Side-chain swaps in a minibinder against a Pseudomonas Knr4/Smi1-like protein

The target was a Knr4/Smi1-like domain-containing protein from Pseudomonas.

Target sequence: MDFEIFERLIDDARQRQPIWFELETDQPPNASQIQHAQQQLNCLLPDDYLRFISRHGGGFFALGTVYSLDPDSSLNLVQLNQQYAALRGQHVLFSDNGCGDLYGFAIRDGRCLPRVSIYRHDDERWSSFAPADFLQFLLAHCVNYQERT

Starting binder: SKRSKSEVFEELIEQLMEEFKERGVGDEANEILEEILELFNDDDEDDNEKLEEKMKELQEFVEDVIPDESLFDLYFLAQLVRARR

In silico complex, binder last:
């Protein structure tokens, strides 16, 4: 989805439910931190993820969690991908639902596919997720936005 | 402007207690909320696991008694509990 449309929808949600945005977010990364994270992962991260983190920081984001590139965060993406290496398979983990399920980007040819996948703890396997678009995923899971297209 | 986690947490607990009373489940749900409030205000790291267990207990109770309703304030409460760690 278009990032400017995503930003407008986030601003609308903030106006309706300001309490959801009261938690402090993680520090947005600089270019060197982005390059370092991708080197550690041996993988390019999706453009929409990098754009989101650079704008909003990550960590806690409204109703959801998005792993960040802040080196001081307990929700640091590189650190959590190392911690959960046994569950990653061929994915980069970027979020979870707090109930045991993990969200990730599948890796192909040294880069993340621009699609959301889920590891469901009940099934102990990765599968496709809907919505698969990262920004639509964030709208649905962080601000309870519903789109019928 | 950002508010302290404790101020946001207390406001949200009050809103949820009123909401649960209006729905007729206040006697049961608010006992769990009071335990969550006590654990959230306690400065002991051992209470982080107990707090998460109580939050899960609240979520399961609410799903049992209000199964067709999404309480987004409950989801945000879970975020505040997670953020305390």
């Amino acid at each position: 989805m278009d990032f400017e449309i995503f930003e407008r929808l986030i601003d609308d949600a903030r106006q309706r439910q300001p309490i959801w945005f009261e938690l402090e977010t993680d520090q947005p990364p600089n270019a060197s931190q982005i390059q370092h994270a991708q080197q550690q992962l041996n993988c390019l991260l999706p453009d929409d993820y990098l754009r989101f983190i650079s704008r909003h920081g990550g960590g806690f984001f409204a109703l959801g969690t998005v792993y960040s590139l802040d080196p001081d965060s307990s929700l640091n993406l590189v650190q959590l991908n190392q911690q959960y290496a046994a569950l990653r398979g061929q994915h980069v983990l970027f979020s979870d639902n707090g109930c045991g399920d993990l969200y990730g980007f599948a890796i192909r040819d040294g880069r993340c596919l621009p699609r959301v996948s889920i590891y469901r703890h009940d099934d102990e396997r990765w599968s496709s997720f809907a919505p698969a678009d990262f920004l639509q995923f964030l709208l649905a899971h962080c601000v309870n936005y519903q789109e019928r297209t | 402007s950002k508010r302290s986690k404790s101020e946001v947490f207390e406001e949200l607990i009050e809103q949820l207690m009123e909401e649960f009373k209006e729905r007729g489940v206040g006697d049961e749900a608010n006992e769990i909320l009071e335990e969550i409030l006590e654990l959230f205000n306690d400065d002991d790291e051992d209470d982080n696991e107990k707090l998460e267990e109580k939050m899960k207990e609240l979520q399961e109770f609410v799903e049992d008694v209000i199964p067709d309703e999404s309480l987004f304030d409950l989801y945000f409460l879970a975020q505040l509990v997670r953020a305390r760690r």

All structures and binding effects here are computed predictions, not measurements.

The first design made the swap Q79N in helix 4 of the starting binder, the initial reference. Q79 lay against target L63 and G64 and hydrogen-bonded to T65 and the backbone of A62 and G64. Relative to the reference, Q79N lowered predicted affinity. The variant could not be placed reliably on the target. Asparagine keeps the amide but is one carbon shorter, so it may have fallen short of that target loop.

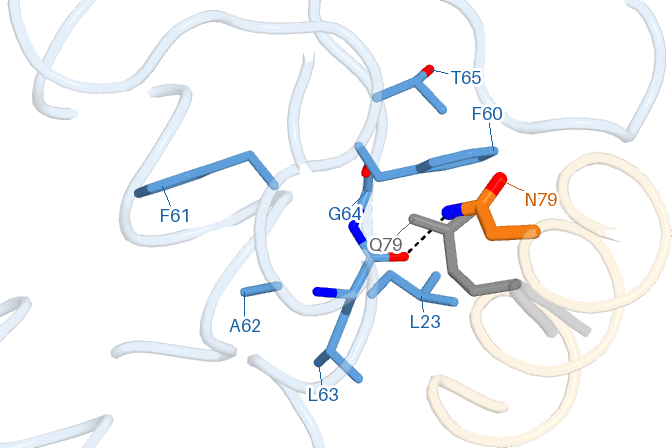
Q79N beside target A62, L63, G64 and T65, with the old side chain gray, the new one orange and target residues blue. In every panel, a dashed line is a polar contact in that particular model; the text goes by what most predictions agree on, which may be fewer bonds.

The next design carried Y75V, in helix 4, where the tyrosine only grazed target L63. The variant showed a gain in predicted affinity and became the reference. V75 settled against L63, while binder K2 gained a hydrogen bond to the backbone of target F21 and binder R82 stopped resting on target T65. A compact aliphatic group probably fitted the leucine better than the large ring had.

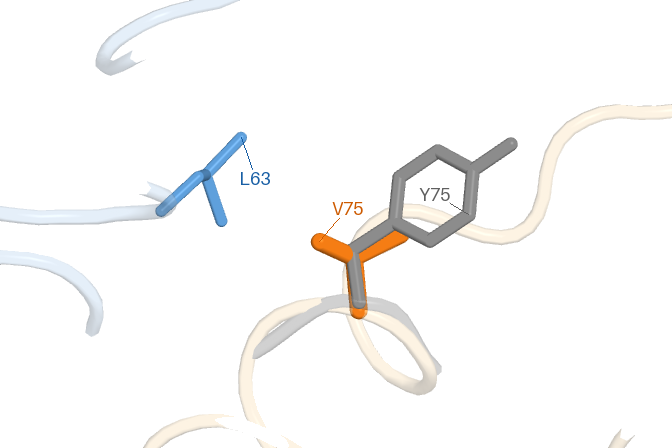
Y75V beside target L63.

D68A and F72L came together in helix 4. D68 had no lasting target contact, whereas F72 rested on target W20, L63 and N144. Introduced into the binder, the pair improved computed affinity, and both were kept. L72 touched W20 and N144, A68 stayed clear of the target, and binder K2 gained contact with target E24. An aromatic ring seemed unnecessary at position 72, though neither swap could be credited alone.

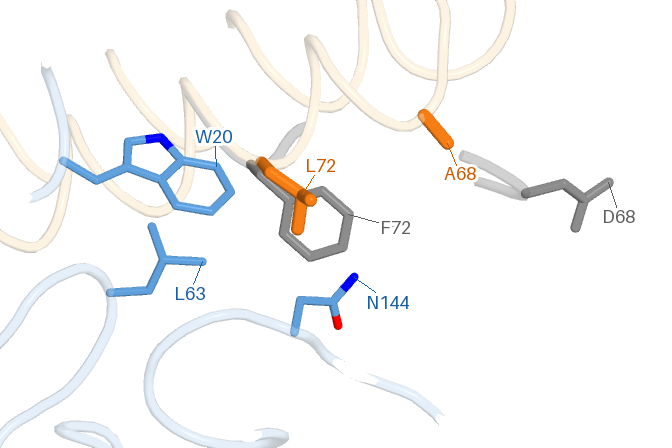
F72L and D68A, with target W20, L63 and N144.

Another design combined R3K in the N-terminal loop, L37K in helix 2 and E53A in helix 3. R3 brushed target E22, and the others made no stable contact. With these swaps the binder was predicted to bind more readily, and all were carried forward. K3 lay against E22, forming a salt bridge and a backbone-to-backbone hydrogen bond with it. That pairing plausibly helped, despite binder E11 now bringing its negative charge near E22. K37 and A53 stayed off the interface, but an indirect contribution could not be excluded.

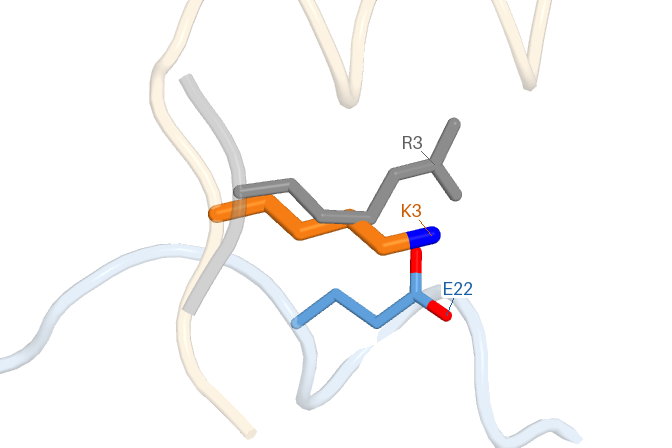
R3K beside target E22.

Q79T replaced the glutamine that touched target L63 and G64 and bonded to the backbone of A62 and G64. The variant behaved as a weaker binder in the model and was dropped. T79 contacted target F60 and L63 and bonded to the L63 backbone instead, while binder V8 reached target L23. The short hydroxyl side chain appeared to be only a partial substitute for the longer amide, with its separate donor and acceptor groups.

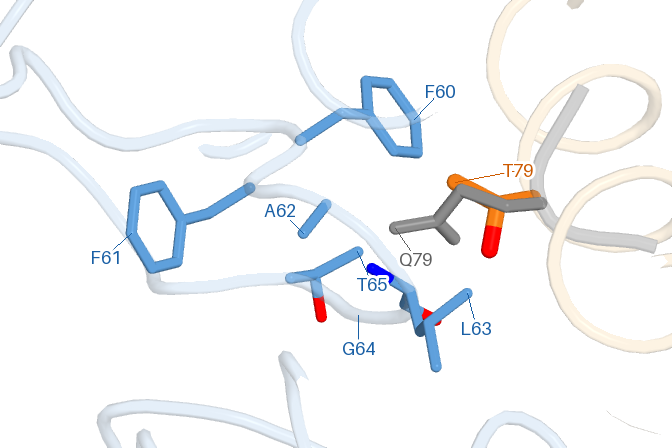
Q79T beside the target loop from F60 to T65.

Q79T was then paired with Q15L in helix 1. Q15 skimmed target I19, and Q79 held the backbone of target A62 and G64. With both swaps, the design likely ranked below the reference in predicted binding, and neither was kept. L15 still hardly met I19, and T79 again bonded to the target L63 backbone. Binder K3, K5 and V8 gained contacts, but V75 left target L63, and R82 lost target F60 and its salt bridge to D96. The losses along helix 4 may have outweighed the gains.

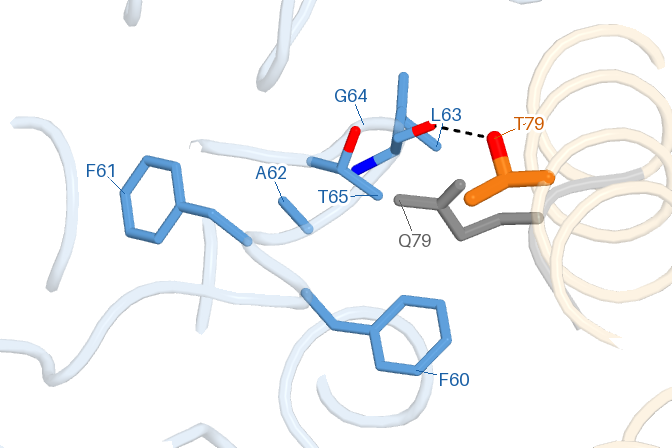
Q79T with target F60, A62, L63 and G64.

The following design joined K5P in helix 1 to R84A in helix 4. K5 leaned on target L23, while R84 had no regular partner. Against the reference, the swaps raised predicted affinity, and this design took its place. P5 kept the L23 contact, A84 made none, and binder K3 added a backbone-to-backbone hydrogen bond with target E24. Proline restricts the backbone and often suits the start of a helix, so it may have steadied the adjoining loop, although it was not tested apart from R84A.

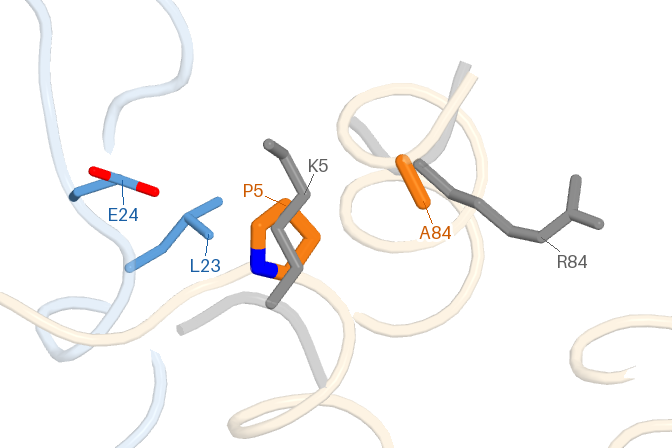
K5P and R84A, with target L23 and E24.

E18G in helix 1 was combined with A83N in helix 4. E18 lay outside the interface, and A83 sat against target F60. The result was a loss of predicted affinity, leaving the reference unchanged. N83 still met F60, and binder P5 and F76 gained target F60 and L23 respectively. However, F76 lost target A62, and binder Q79 lost F60 and its bond to the A62 backbone. A larger, polar group may have fitted poorly beside the ring, and glycine may also have loosened helix 1.

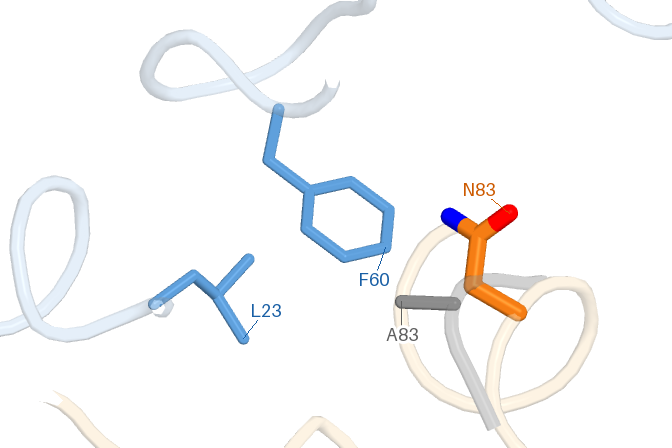
A83N beside target L23 and F60.

A83N was also tried with D46A and K50E in helix 3. Of the old residues, only A83 touched the target, at F60. Together these swaps compromised modelled affinity and were set aside. A46 and E50 remained off the interface, N83 touched F60, and the other contacts shifted just as in the previous design. The repetition pointed to asparagine as the likely cause, without isolating it.

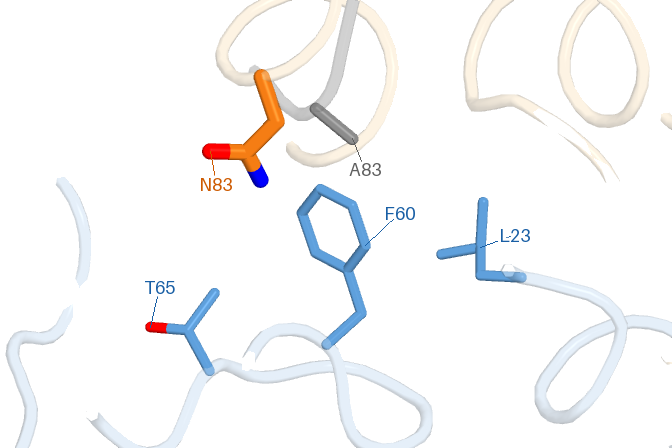
A83N beside target L23, F60 and T65.

Q15L returned alongside E63K in helix 3. Q15 had only a glancing contact with target I19, and binder E63 had no persistent one. The binder was expected to bind about as before, so the reference stood. L15 remained marginal to I19 and K63 found no partner, suggesting that both positions were too peripheral for added hydrophobicity or a reversed charge to matter.

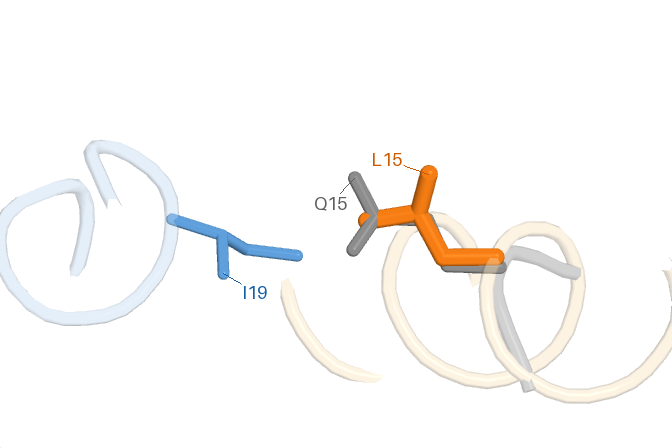
Q15L beside target I19.

L72Y and F76V changed neighboring turns of helix 4. In the reference, L72 contacted target W20, L63 and N144, and F76 lay among target I19, W20, A62 and L63. The variant behaved as a far poorer binder in the prediction and was discarded. No dependable bound structure emerged, so its contacts were unknown. Valine may have underfilled the hydrophobic patch, and the tyrosine hydroxyl may have been hard to accommodate.

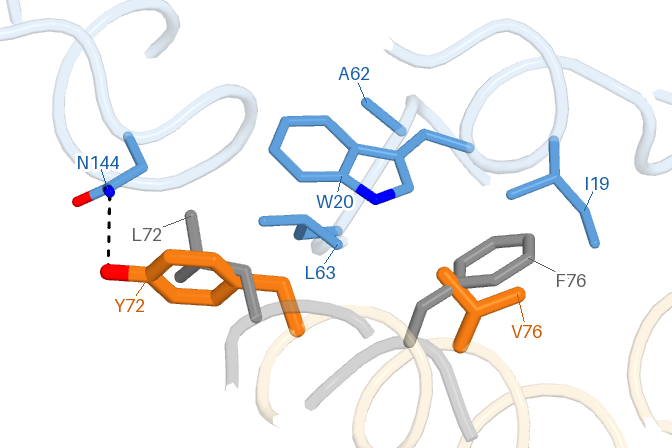
F76V and L72Y among target I19, W20, A62, L63 and N144.

E69M and F76I also lay in helix 4. E69 did not engage the target, while F76 spanned target I19, W20, A62 and L63. With these swaps, predicted binding ranked far below the reference, which was retained. I76 reached only W20 and L63, and M69 made no contact. Binder D73 lost its hydrogen bond to target W20 and Q79 its bond to the A62 backbone, though K2 gained one to target T25. Both designs with a smaller, beta-branched residue at 76 thus fared very poorly, suggesting that the ring covered the patch and helped position nearby polar contacts.

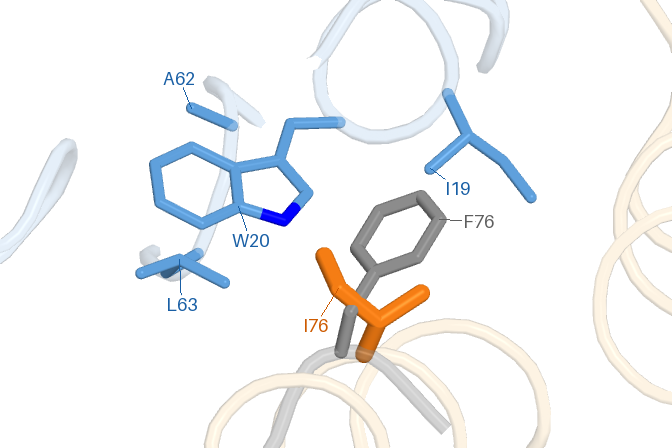
F76I among target I19, W20, A62 and L63.

N48R in helix 3 accompanied L80I in helix 4. N48 was off the interface, and L80 rested on target L23. The swaps left predicted affinity near the baseline and were not adopted. R48 made no contact, I80 only brushed L23, and binder Q79 lost target F60. Binder F76 now reached L23, which may have compensated.

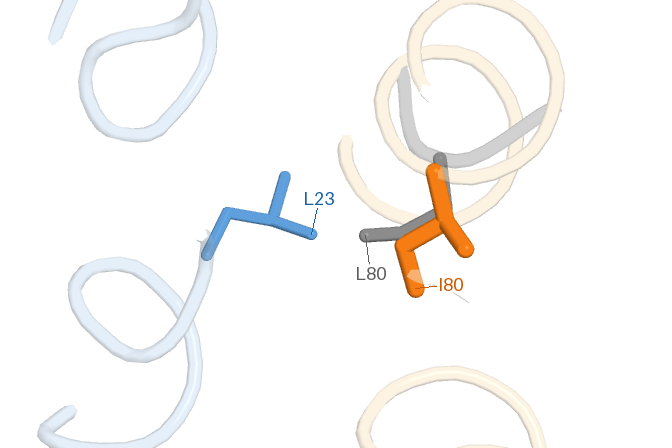
L80I beside target L23.

A further design combined E11G, Q79F and A83N. E11, in helix 1, touched target I19 and lay near E22. Q79 contacted target F60, L63 and G64 and bonded to the backbone of A62 and G64, while A83 met F60. The variant showed a large loss of predicted affinity and was dropped. F79 lay along the target loop, but its side chain could not hydrogen-bond, and G11 and N83 scarcely reached their partners. Binder L72, F76 and R82 lost target N144, A62 and F60 respectively, although V75 gained target Y145 and F76 gained L23. Nonpolar contact probably could not replace the glutamine's bonds, but the other swaps may have shared the cost.

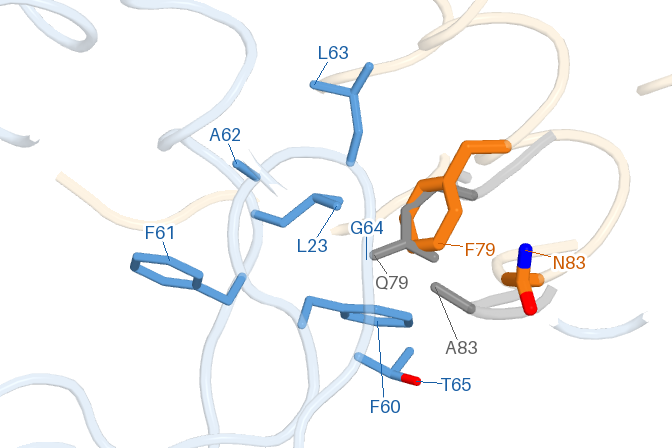
Q79F and A83N, with target L23 and the loop from F60 to T65.

Q79T was next combined with V25I and A29P in helix 2. V25 and A29 had no stable target contacts, while Q79 held the target loop around A62 and G64. In this design computed affinity was roughly conserved, and the reference stayed. T79 touched target L63 and bonded to its backbone, and I25 and P29 remained off the interface. The contacts did not explain why threonine was tolerated here. The helix 2 swaps, or K5P and R84A, adopted since the earlier threonine designs, may have offset its cost.

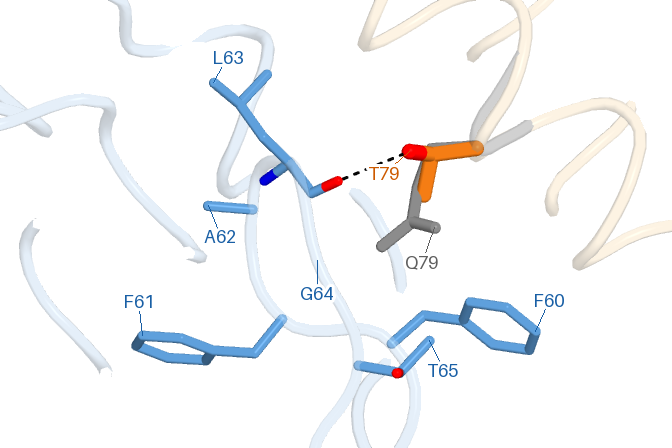
Q79T beside target F60, A62, L63 and G64.

K2L in the N-terminal loop was paired with R82H in helix 4. K2 lightly touched target E22 and E24, while R82 lay on target F60 and formed a salt bridge with D96. The binder was predicted to bind less readily, and the swaps were not kept. L2 settled against target E22, L23 and E24, but H82 had no lasting contact, and the contacts of binder P5, F76 and Q79 shifted as they had with E18G and A83N. Histidine, shorter and mostly neutral, probably could not replace arginine's reach and charge, though K2L may also have contributed.

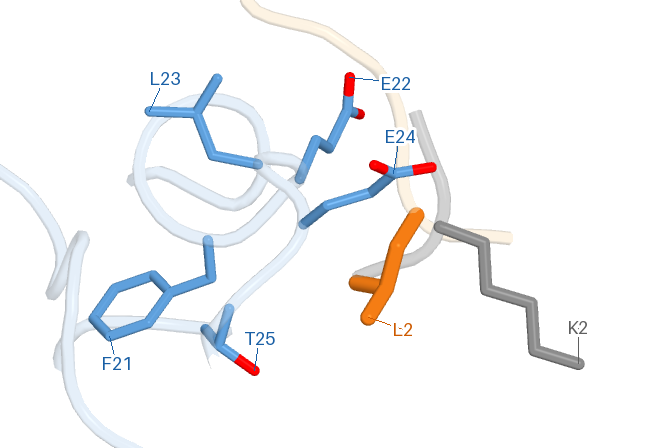
K2L beside target E22, L23 and E24.

The best design overall carried R3K, K5P, L37K, E53A, D68A, F72L, Y75V and R84A. It ranked far above the start in predicted binding, with a confidently modelled interface.

Final binder: SKKSPSEVFEELIEQLMEEFKERGVGDEANEILEEIKELFNDDDEDDNEKLEAKMKELQEFVEDVIPAESLLDLVFLAQLVRAAR

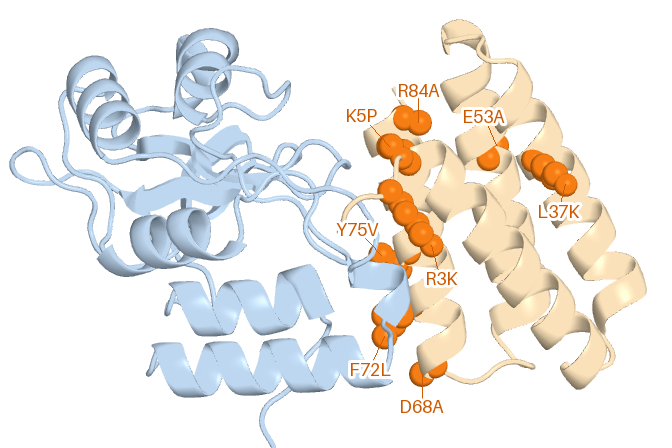
The final complex, with the target pale blue, the binder pale orange and side chains that differ from the start as orange spheres.

The predictions favored a binder whose helix 4 covered target I19, W20, L23, F60 and L63 with closely fitting nonpolar side chains: phenylalanine at 76, leucine at 72, valine at 75, leucine or isoleucine at 80, and alanine at 83. Among these they favored polar groups with suitable reach, namely Q79 for the backbone of target A62 and G64 and R82 for target D96, while D73 bonded to target W20. At the binder's N-terminus, the preferred arrangement had K3 pairing with target E22 and the E24 backbone, P5 and V8 against target L23, and E11 and L12 against target I19.

The predictions disfavored asparagine at binder position 79, and designs with threonine there at best matched the reference. They also disfavored designs with valine or isoleucine at 76, tyrosine at 72, phenylalanine at 79, histidine at 82, asparagine at 83 or glycine within helix 1, although each of those was seen only alongside other swaps.